User: What is the target?

Reply: It is the FAD-binding PCMH-type domain of L-gulonolactone oxidase 2 from Arabidopsis thaliana.

User: Here are the sequences.

Target: STCRAANVAYPKTEAELVSVVAAATQAGRKMRVTTRYSHSITKLVCTDGTEGLFISTKFLNHTVQADATAMTMTVESGMTLRQLIVEAAKVGLALPYAPYWWGLTVGGMMGTGAHGSSLWGKGSAVHDYVTEIRMVSPGSVNEGFAKIRILSETTTPNEFNAAKVSLGVLGVISQVTFELQPM

Starting nanobody: QVQLQESGGGLVQAGGSLRLSCAASGTTYVIIFMGWYRQAPGKERELVASINLLGYTYYADSVKGRFTISRDNAKNTVYLQMNSLKPEDTAVYYCAVGALPGSITRDDTLYWGQGTQVTVSS

This is the structural model for those sequences.
């Protein structure tokens, strides 16, 4: 097969992300998430002649909600871990452990494989503080070709754990909720 | 909750035209998806046409070139212009919308209208 660059979408809101996912689903296009260098990540993905779509979460980088009393924070998936630390500090909260890869996005860190990386160790894996994942998944024609799934350890433990280690099967993460701690 | 008001159905001769409209109200939701589905007696509901927030459209093969979907975002209204109507187009037509934070934030992804009858006589 031949490797080539695919079209890249840059949704600025979750509503736009849903629209992009729906259009790709309707058209039967494969979808991949890119975080930083879209043309570089494109070269790592080869198709067998089927045109794919890359979705950049670059502009999905805002704090959705912060609750200092509950010690939780919900952020969009394109936020980097560096940004997450800064945004948490504004409300007096901190990650329980210092992240090793500051430039990695919240969504990108969820998509790393389960290959025994240092992110998998107890207390060292950022996904251990994740309590809820909001993702935009392909949907059926009767669902309008896309839907948002809200996955948590308490309500959807099998899907939640799958989302924490494998994103390409379930959809595009739009938001992640962290359980944080006081500074 | 989204309220959907459909209009424009009725009886029409083969070869004629109808324009359906559906207005979404009672909400500050962002309406992402708007579509028209139809169901003839004894058949399953099928998507006829849809349009999303970014302007991407879909048409079923049986209606391509005859039907045109459009939306007015200021009025949260979707229109289906149906030209060159055939007896096979006879069905109840349902408006459906996908919206945030409403239907799309749950596994039940669409709000549905009550349906409007379209009957095409030969």
């Amino acid at each position: 097969s031949t490797c080539r660059a695919a079209n890249v979408a840059y949704p600025k809101t979750e509503a736009e992300l849903v629209s992009v996912v729906a259009a790709a689903t309707q058209a039967g296009r494969k979808m991949r998430v890119t975080t930083r260098y879209s043309h570089s990540i494109t070269k790592l993905v080869c198709t067998d002649g089927t045109e794919g779509l890359f979705i950049s979460t670059k502009f999905l980088n805002h704090t959705v909600q912060a609750d200092a009393t509950a010690m939780t924070m919900t952020v969009e998936s394109g936020m980097t871990l560096r940004q997450l630390i800064v945004e948490a500090a504004k409300v007096g909260l901190a990650l329980p452990y210092a992240p090793y890869w500051w430039g990695l996005t919240v969504g990108g860190m969820m998509g790393t494989g389960a290959h025994g990386s240092s992110l998998w160790g107890k207390g060292s894996a950022v996904h251990d503080y994740v309590t809820e994942i909001r993702m935009v998944s392909p949907g059926s024609v009767n669902e309008g070709f896309a839907k948002i799934r809200i996955l948590s350890e308490t309500t959807t433990p099998n899907e939640f754990n799958a989302a924490k280690v494998s994103l390409g099967v379930l959809g595009v993460i739009s938001q992640v909720t962290f359980e944080l701690q006081p500074m | 909750q989204v309220q959907l008001q459909e209009s424009g159905g009725g009886l029409v001769q083969a070869g004629g035209s109808l324009r359906l409209s559906c207005a979404a109200s009672g909400t500050t939701y962002v309406i992402i998806f708007m579509g028209w589905y139809r169901q003839a007696p004894g058949k399953e509901r099928e998507l006829v046409a849809s349009i999303n927030l970014l302007g991407y459209t879909y048409y079923a093969d049986s209606v391509k070139g005859r039907f045109t979907i459009s939306r007015d975002n200021a009025k949260n209204t979707v229109y289906l212009q149906m030209n060159s109507l055939k007896p096979e187009d006879t069905a109840v037509y349902y408006c459906a919308v996908g919206a945030l934070p409403g239907s799309i934030t749950r596994d039940d992804t669409l709000y549905w209208g009550q349906g409007t009858q379209v009957t095409v006589s030969s």

Where does the nanobody sit?

Reply: Its CDR1 and CDR2 loops meet a target helix around Ala15 to Gln26. CDR3 also reaches that helix and the target's strand residue Ile148, while framework and loop residues cover the target's Val141 to Phe145. All structures and outcomes here are computed, and only experiments could confirm them.

User: Each step is compared with the baseline, the best design so far. What does N52L/D108S do?

Reply: Binder Asn52, in CDR2, rests on target Ser19 and hydrogen-bonds to its backbone, while Asp108, in CDR3, has no stable partner. The pair is expected to enhance affinity and becomes the baseline. Leu52 spans target Ser19, Ala22 and Ala23, and Ser108 meets target Ile148. Binder Ser50 and Leu54 gain hydrogen bonds to the helix as Thr57 loses one. Leucine plausibly suits the nonpolar alanine patch, but neither change can be credited alone.

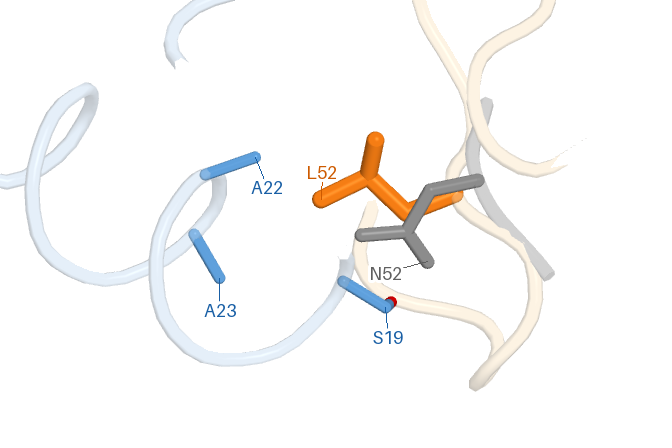
N52L is shown with target Ser19, Ala22 and Ala23, the old side chain in gray, the new in orange and target residues in blue. The close-ups each come from a single predicted structure, whose polar contacts are dashed; the text goes by what most predictions agree on, which may be fewer bonds.

User: What about L100R?

Reply: Leu100, in CDR3, lies against target Glu14, Ala15 and Ile148. Arginine is strongly disfavored by the calculation. The nanobody can no longer be placed reliably, perhaps because a long, charged side chain fits poorly between alanine and isoleucine, even with a glutamate nearby.

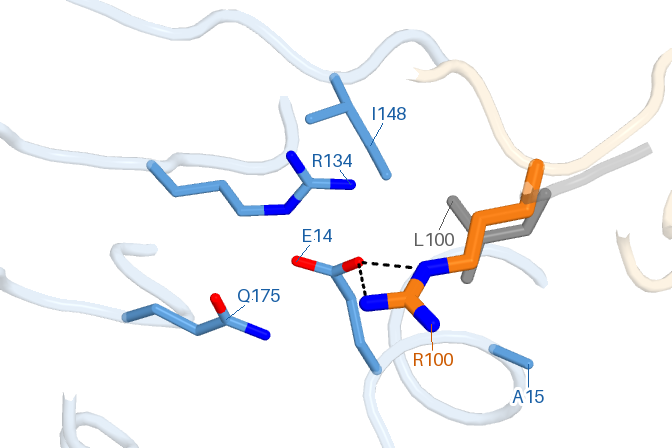
L100R is shown with target Glu14, Ala15, Arg134 and Ile148.

User: And Y58N?

Reply: CDR2's Tyr58 leans on target Gln26. This change is expected to reduce affinity sharply. No dependable binding geometry emerges, so it is only an inference that asparagine is too small to replace the ring's broad surface.

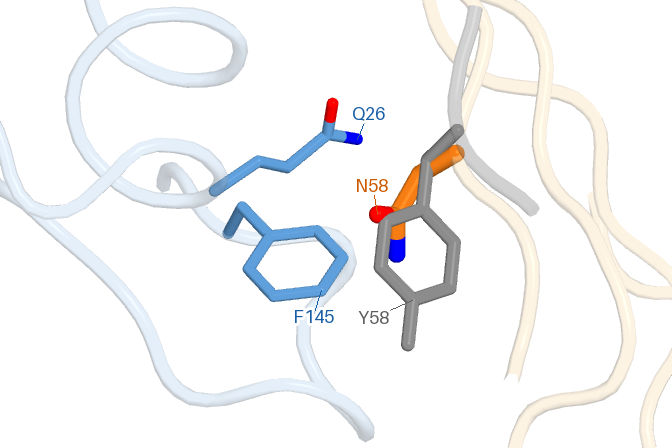
Y58N appears beside target Gln26 and Phe145.

User: How does I32M fare?

Reply: Ile32, in CDR1, sits against Ala15, Val18 and Ser19 of the target helix. Methionine is far inferior by the score and leaves the arrangement of the complex uncertain. Both residues are hydrophobic, so isoleucine's compact, branched shape probably matters.

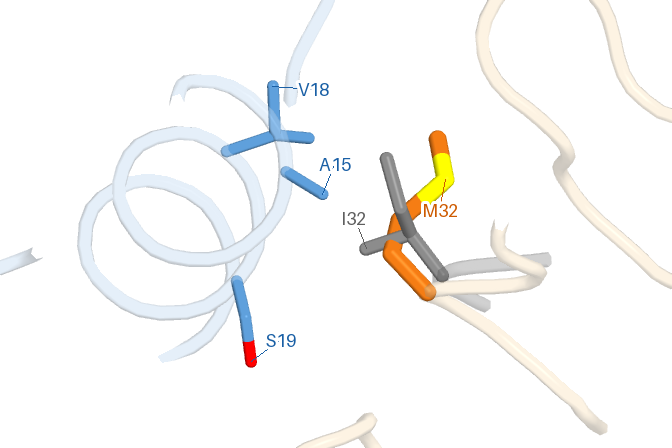
I32M is drawn with target Ala15, Val18 and Ser19.

User: What happens next door with F33S?

Reply: Binder Phe33 covers target Gly144 and Phe145. The calculation heavily disfavors serine and gives no trustworthy placement. Glycine leaves its backbone open for a flat ring to lie on, and serine likely cannot fill that space.

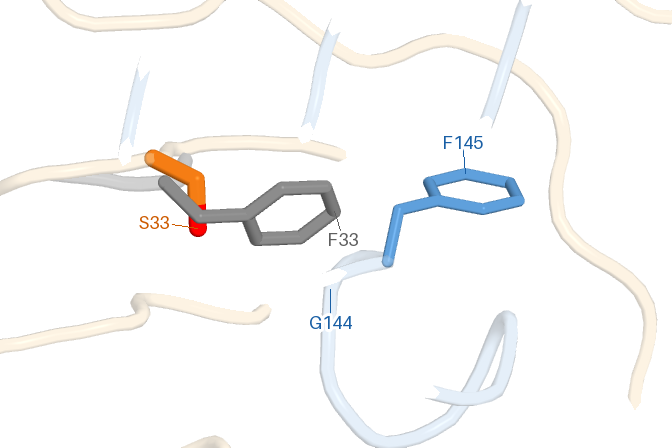
F33S is shown with target Gly144 and Phe145.

User: What of L53V/Y56N?

Reply: In CDR2, Leu53 touches target Ala15 and Tyr56 touches target Ala23. The pair is about level by the score, so the baseline stays. Val53 only grazes target Ser19, Asn56 still meets Ala23, and the hydrogen bonds from binder Ser50 and Leu54 disappear. Both positions seem to tolerate smaller residues, though opposing effects could cancel.

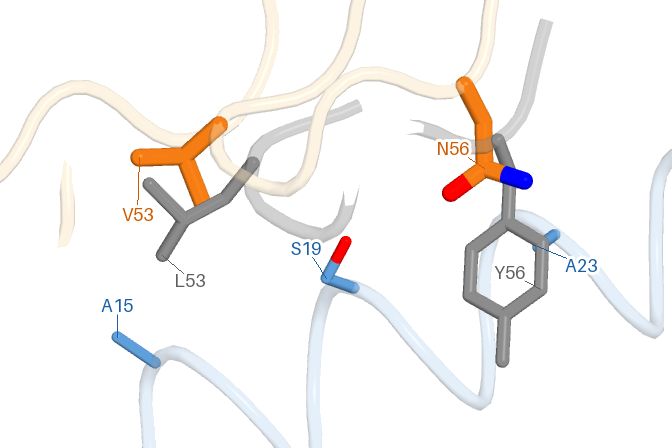
L53V/Y56N appears with target Ala15, Ser19 and Ala23.

User: What does R106E do?

Reply: Arg106, in CDR3, just brushes target Ile148 and Ile150. Glutamate is expected to enhance affinity greatly, and it joins the baseline. Its own contacts remain faint, now including target Arg134, but the loop around it shifts. Binder Ser108 forms a backbone-to-backbone hydrogen bond with Ile148, binder Pro101 replaces Leu100 against that residue, and binder Ile104 reaches target Gln65. Removing a positive charge near Arg134 may let the loop settle along the strand.

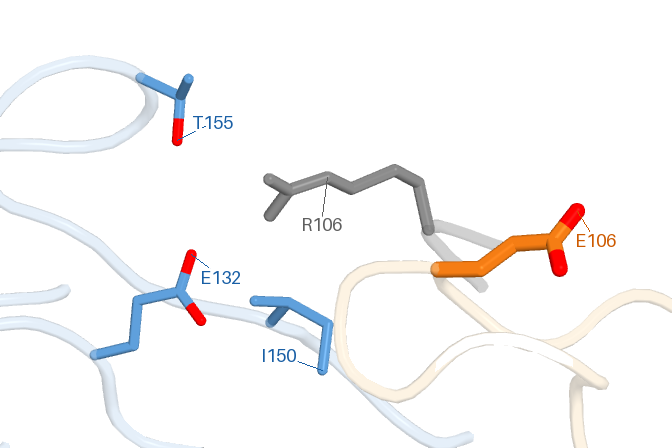
R106E is drawn with target Glu132, Ile150 and Thr155.

User: How about L100F?

Reply: Binder Leu100 now touches target Glu14 and Ala15. By the score, phenylalanine is much inferior. The ring lies on target Val18 and Ile148 instead. Two hydrogen bonds to target Arg134 appear, but binder Leu53, Pro101 and Ile104 each lose a contact, suggesting that the extra bulk disturbs the surrounding fit.

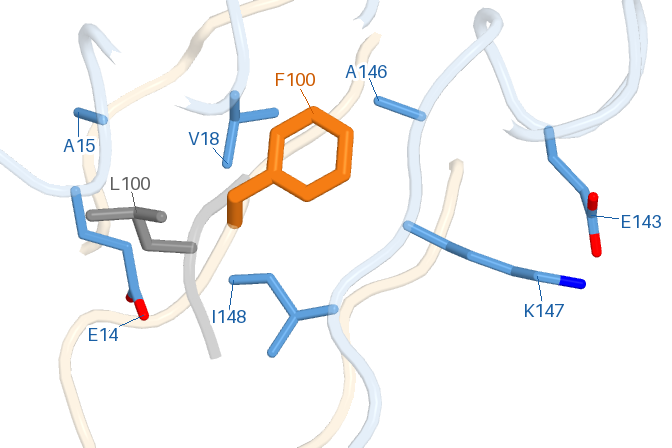
L100F is shown with target Glu14, Ala15, Val18 and Ile148.

User: And D107E?

Reply: CDR3's Asp107 hydrogen-bonds to the backbone of target Ile150. The calculation favors glutamate, which is carried forward. Glu107 keeps that bond and lies along target Ile148, Arg149 and Ile150, while the backbone of binder Glu106 bonds to target Arg134. The extra methylene probably adds reach and packing with the same charge.

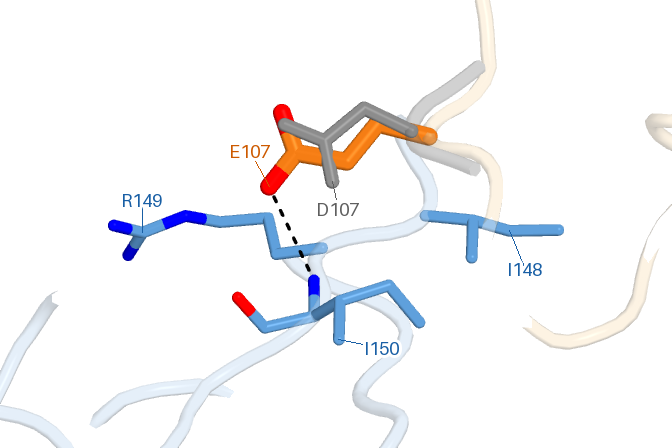
D107E appears beside target Ile148, Arg149 and Ile150.

User: What comes of I104V?

Reply: Binder Ile104 contacts target Gln65 and Thr74, and its backbone bonds to target Arg134. Predicted affinity is essentially unchanged, and isoleucine stays. Valine loses the packing but keeps the bond, so those side-chain contacts seem to contribute little.

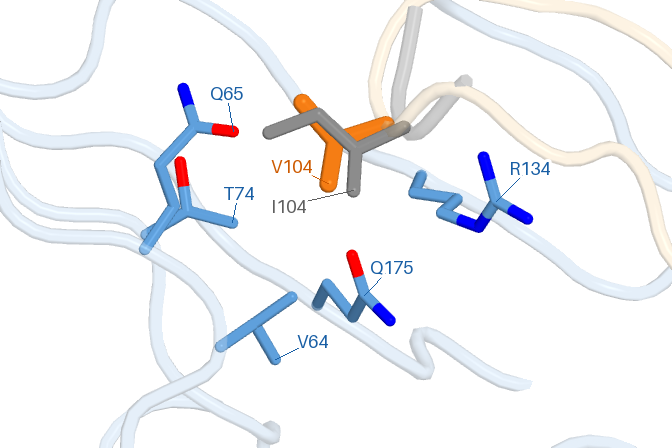
I104V is drawn with target Gln65, Thr74 and Arg134.

User: What about L110Y?

Reply: Leu110, late in CDR3, rests on target Asn142, Glu143 and Gly144. Tyrosine is expected to reduce affinity substantially. It touches the same residues, while elsewhere binder Val30 and Pro101 lose contacts and Leu100 and Ile104 gain them. These shifts do not explain so large a drop.

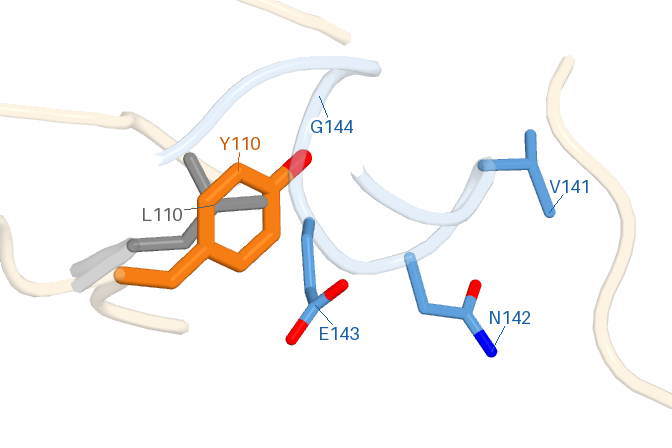
L110Y is shown with target Val141 through Gly144.

User: How does I32F compare?

Reply: Binder Ile32 still meets target Ala15, Val18 and Ser19. Phenylalanine is inferior by the score. It retains only Val18, and several CDR3 contacts rearrange. As with methionine, the likely problem is a shape that matches the helix less well.

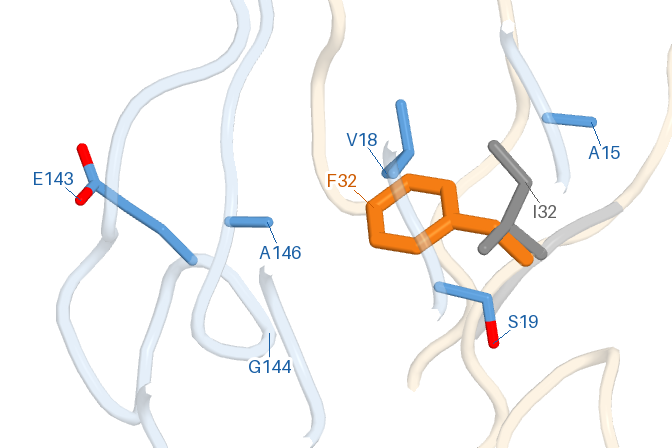
I32F appears with target Ala15, Val18, Ser19 and Gly144.

User: And F33R?

Reply: The binder's Phe33 ring lies over target Gly144 and Phe145. With arginine, a large reduction in affinity is expected. The complex has no reliable predicted arrangement, and a flexible, charged chain is presumably a poor substitute for aromatic packing.

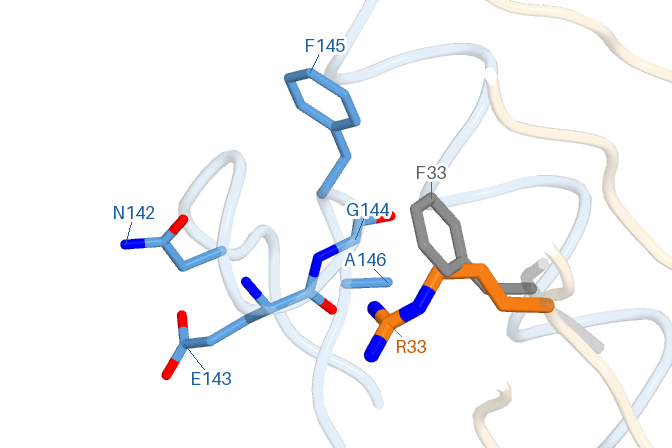
F33R is drawn with target Asn142 through Ala146.

User: What does G98M do?

Reply: Gly98, near the start of CDR3, makes no lasting target contact. Methionine is superior by the score and enters the baseline. It bridges target Val18 and Gly144, although binder Val30 leaves target Ala15 and binder Leu110 leaves Gly144. It probably fills a gap between the two target segments with nonpolar surface.

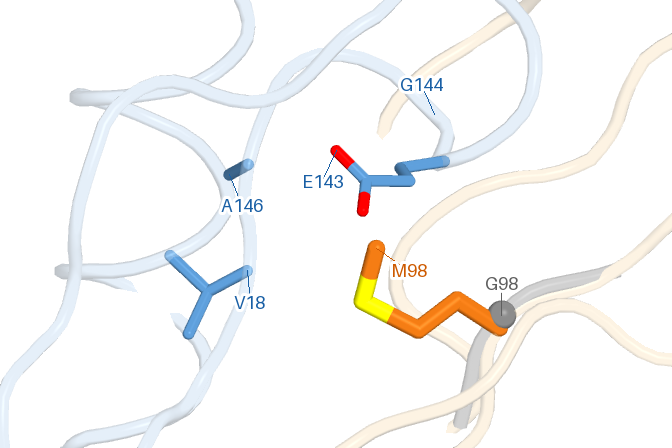
G98M is shown with target Val18, Glu143, Gly144 and Ala146.

User: What about S103R?

Reply: Ser103, in CDR3, has only a glancing contact with target Arg134. The calculation has no real preference, so serine remains. Arg103 is equally peripheral, which may be why its size and charge matter little.

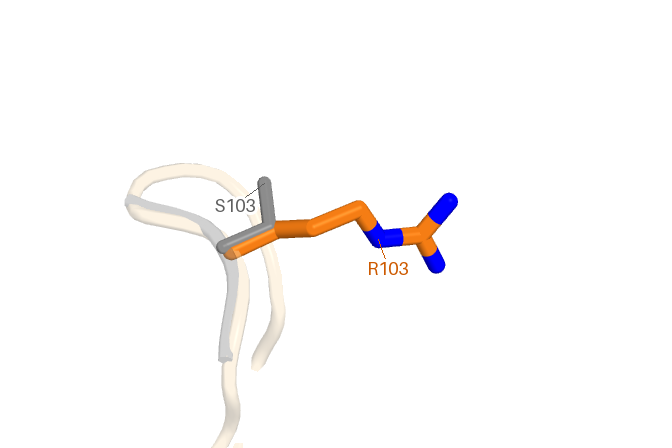
S103R is shown with no target residue near enough to draw.

User: How does F33N fare?

Reply: Binder Phe33 again starts against target Gly144 and Phe145. Asparagine is strongly disfavored by the calculation. It hydrogen-bonds to the Gly144 backbone, but the ring's packing is gone, and binder Tyr56, Leu100 and Pro101 each lose a contact. A polar bond apparently cannot make up for the aromatic surface.

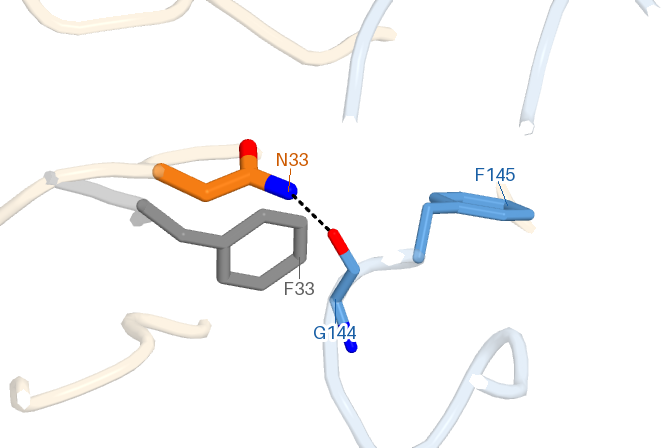
F33N appears beside target Gly144 and Phe145.

User: What happens with Y56H/E106M?

Reply: Binder Tyr56 touches target Ala23 and Gln26, and binder Glu106 bonds through its backbone to target Arg134. The result roughly ties with the baseline by the score and is not adopted. His56 keeps only Ala23, while Met106 preserves the backbone bond. This suggests that R106E helps more by removing arginine than by adding negative charge, though the paired change leaves some doubt.

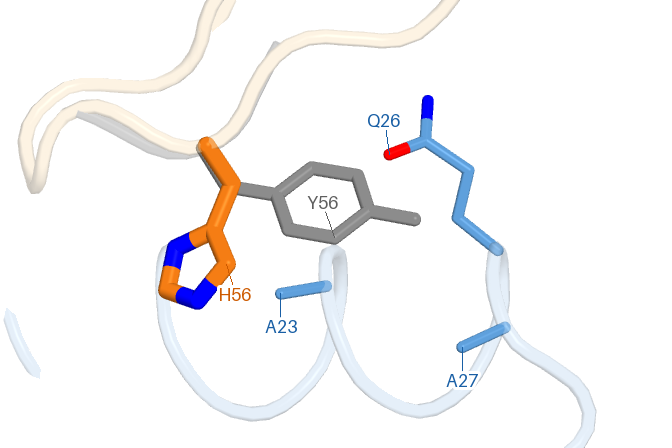
Y56H is drawn with target Ala23, Gln26 and Ala27.

User: And L100F/E107F?

Reply: Binder Leu100 meets target Glu14 and Ala15, while binder Glu107 runs along target Ile148 to Ile150 and bonds to the Ile150 backbone. Together the changes are far inferior by the score. Phe100 keeps leucine's partners and adds Ile148, but Phe107 merely skims Ile148 and cannot make the side-chain hydrogen bond. Binder Pro101 leaves Ile148, as with L100F alone, and binder Met98 leaves target Val18. The lost strand contacts may hurt, but L100F is already strongly disfavored by itself, so the share due to E107F is unknown.

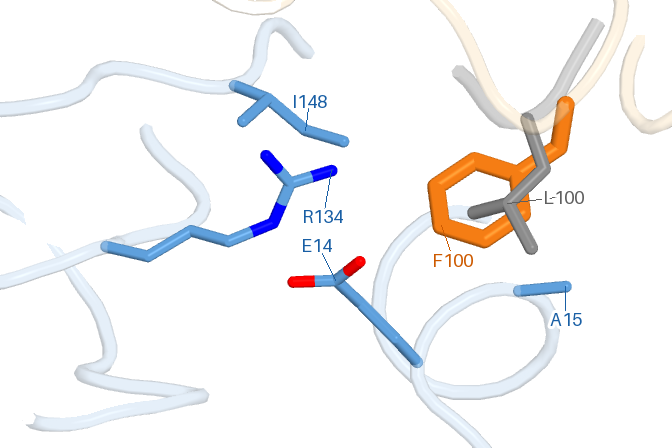
L100F is shown with target Glu14, Ala15, Arg134 and Ile148.

User: Which design is best overall?

Reply: The one carrying N52L/G98M/R106E/D107E/D108S. It is far superior to the start by the score, and its interface is predicted with confidence.

Final sequence: QVQLQESGGGLVQAGGSLRLSCAASGTTYVIIFMGWYRQAPGKERELVASILLLGYTYYADSVKGRFTISRDNAKNTVYLQMNSLKPEDTAVYYCAVMALPGSITEESTLYWGQGTQVTVSS

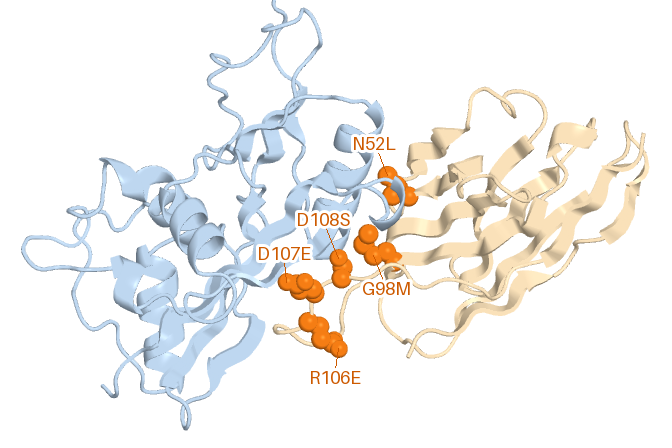
The whole final complex shows the target in pale blue, the binder in pale orange and side chains that differ from the start as orange spheres.

User: What does this target want from a binder?

Reply: The predictions favor closely fitted hydrophobic side chains over the target helix and the Gly144 patch. On the binder, that means branched Ile32, aromatic Phe33, Met98 between the two surfaces, leucines at 100 and 110, and Tyr58 against target Gln26. Binder Leu52 and Ser108 are favored as a pair.

Along the target strand from Ile148 to Ile150, they favor hydrogen bonds to the backbone from binder Glu107 and Ser108, with glutamate or possibly methionine replacing arginine at 106. Binder positions 103 and 104 appear tolerant, as do 53 and 56 in paired changes.

The predictions argue against polar or charged replacements for binder Phe33, methionine or phenylalanine at 32, asparagine at 58, arginine or phenylalanine at 100, and tyrosine at 110. Added bulk is favored where there seems to be room, as at 98, and disfavored at 32, 100 and 110, where an aliphatic side chain already fits.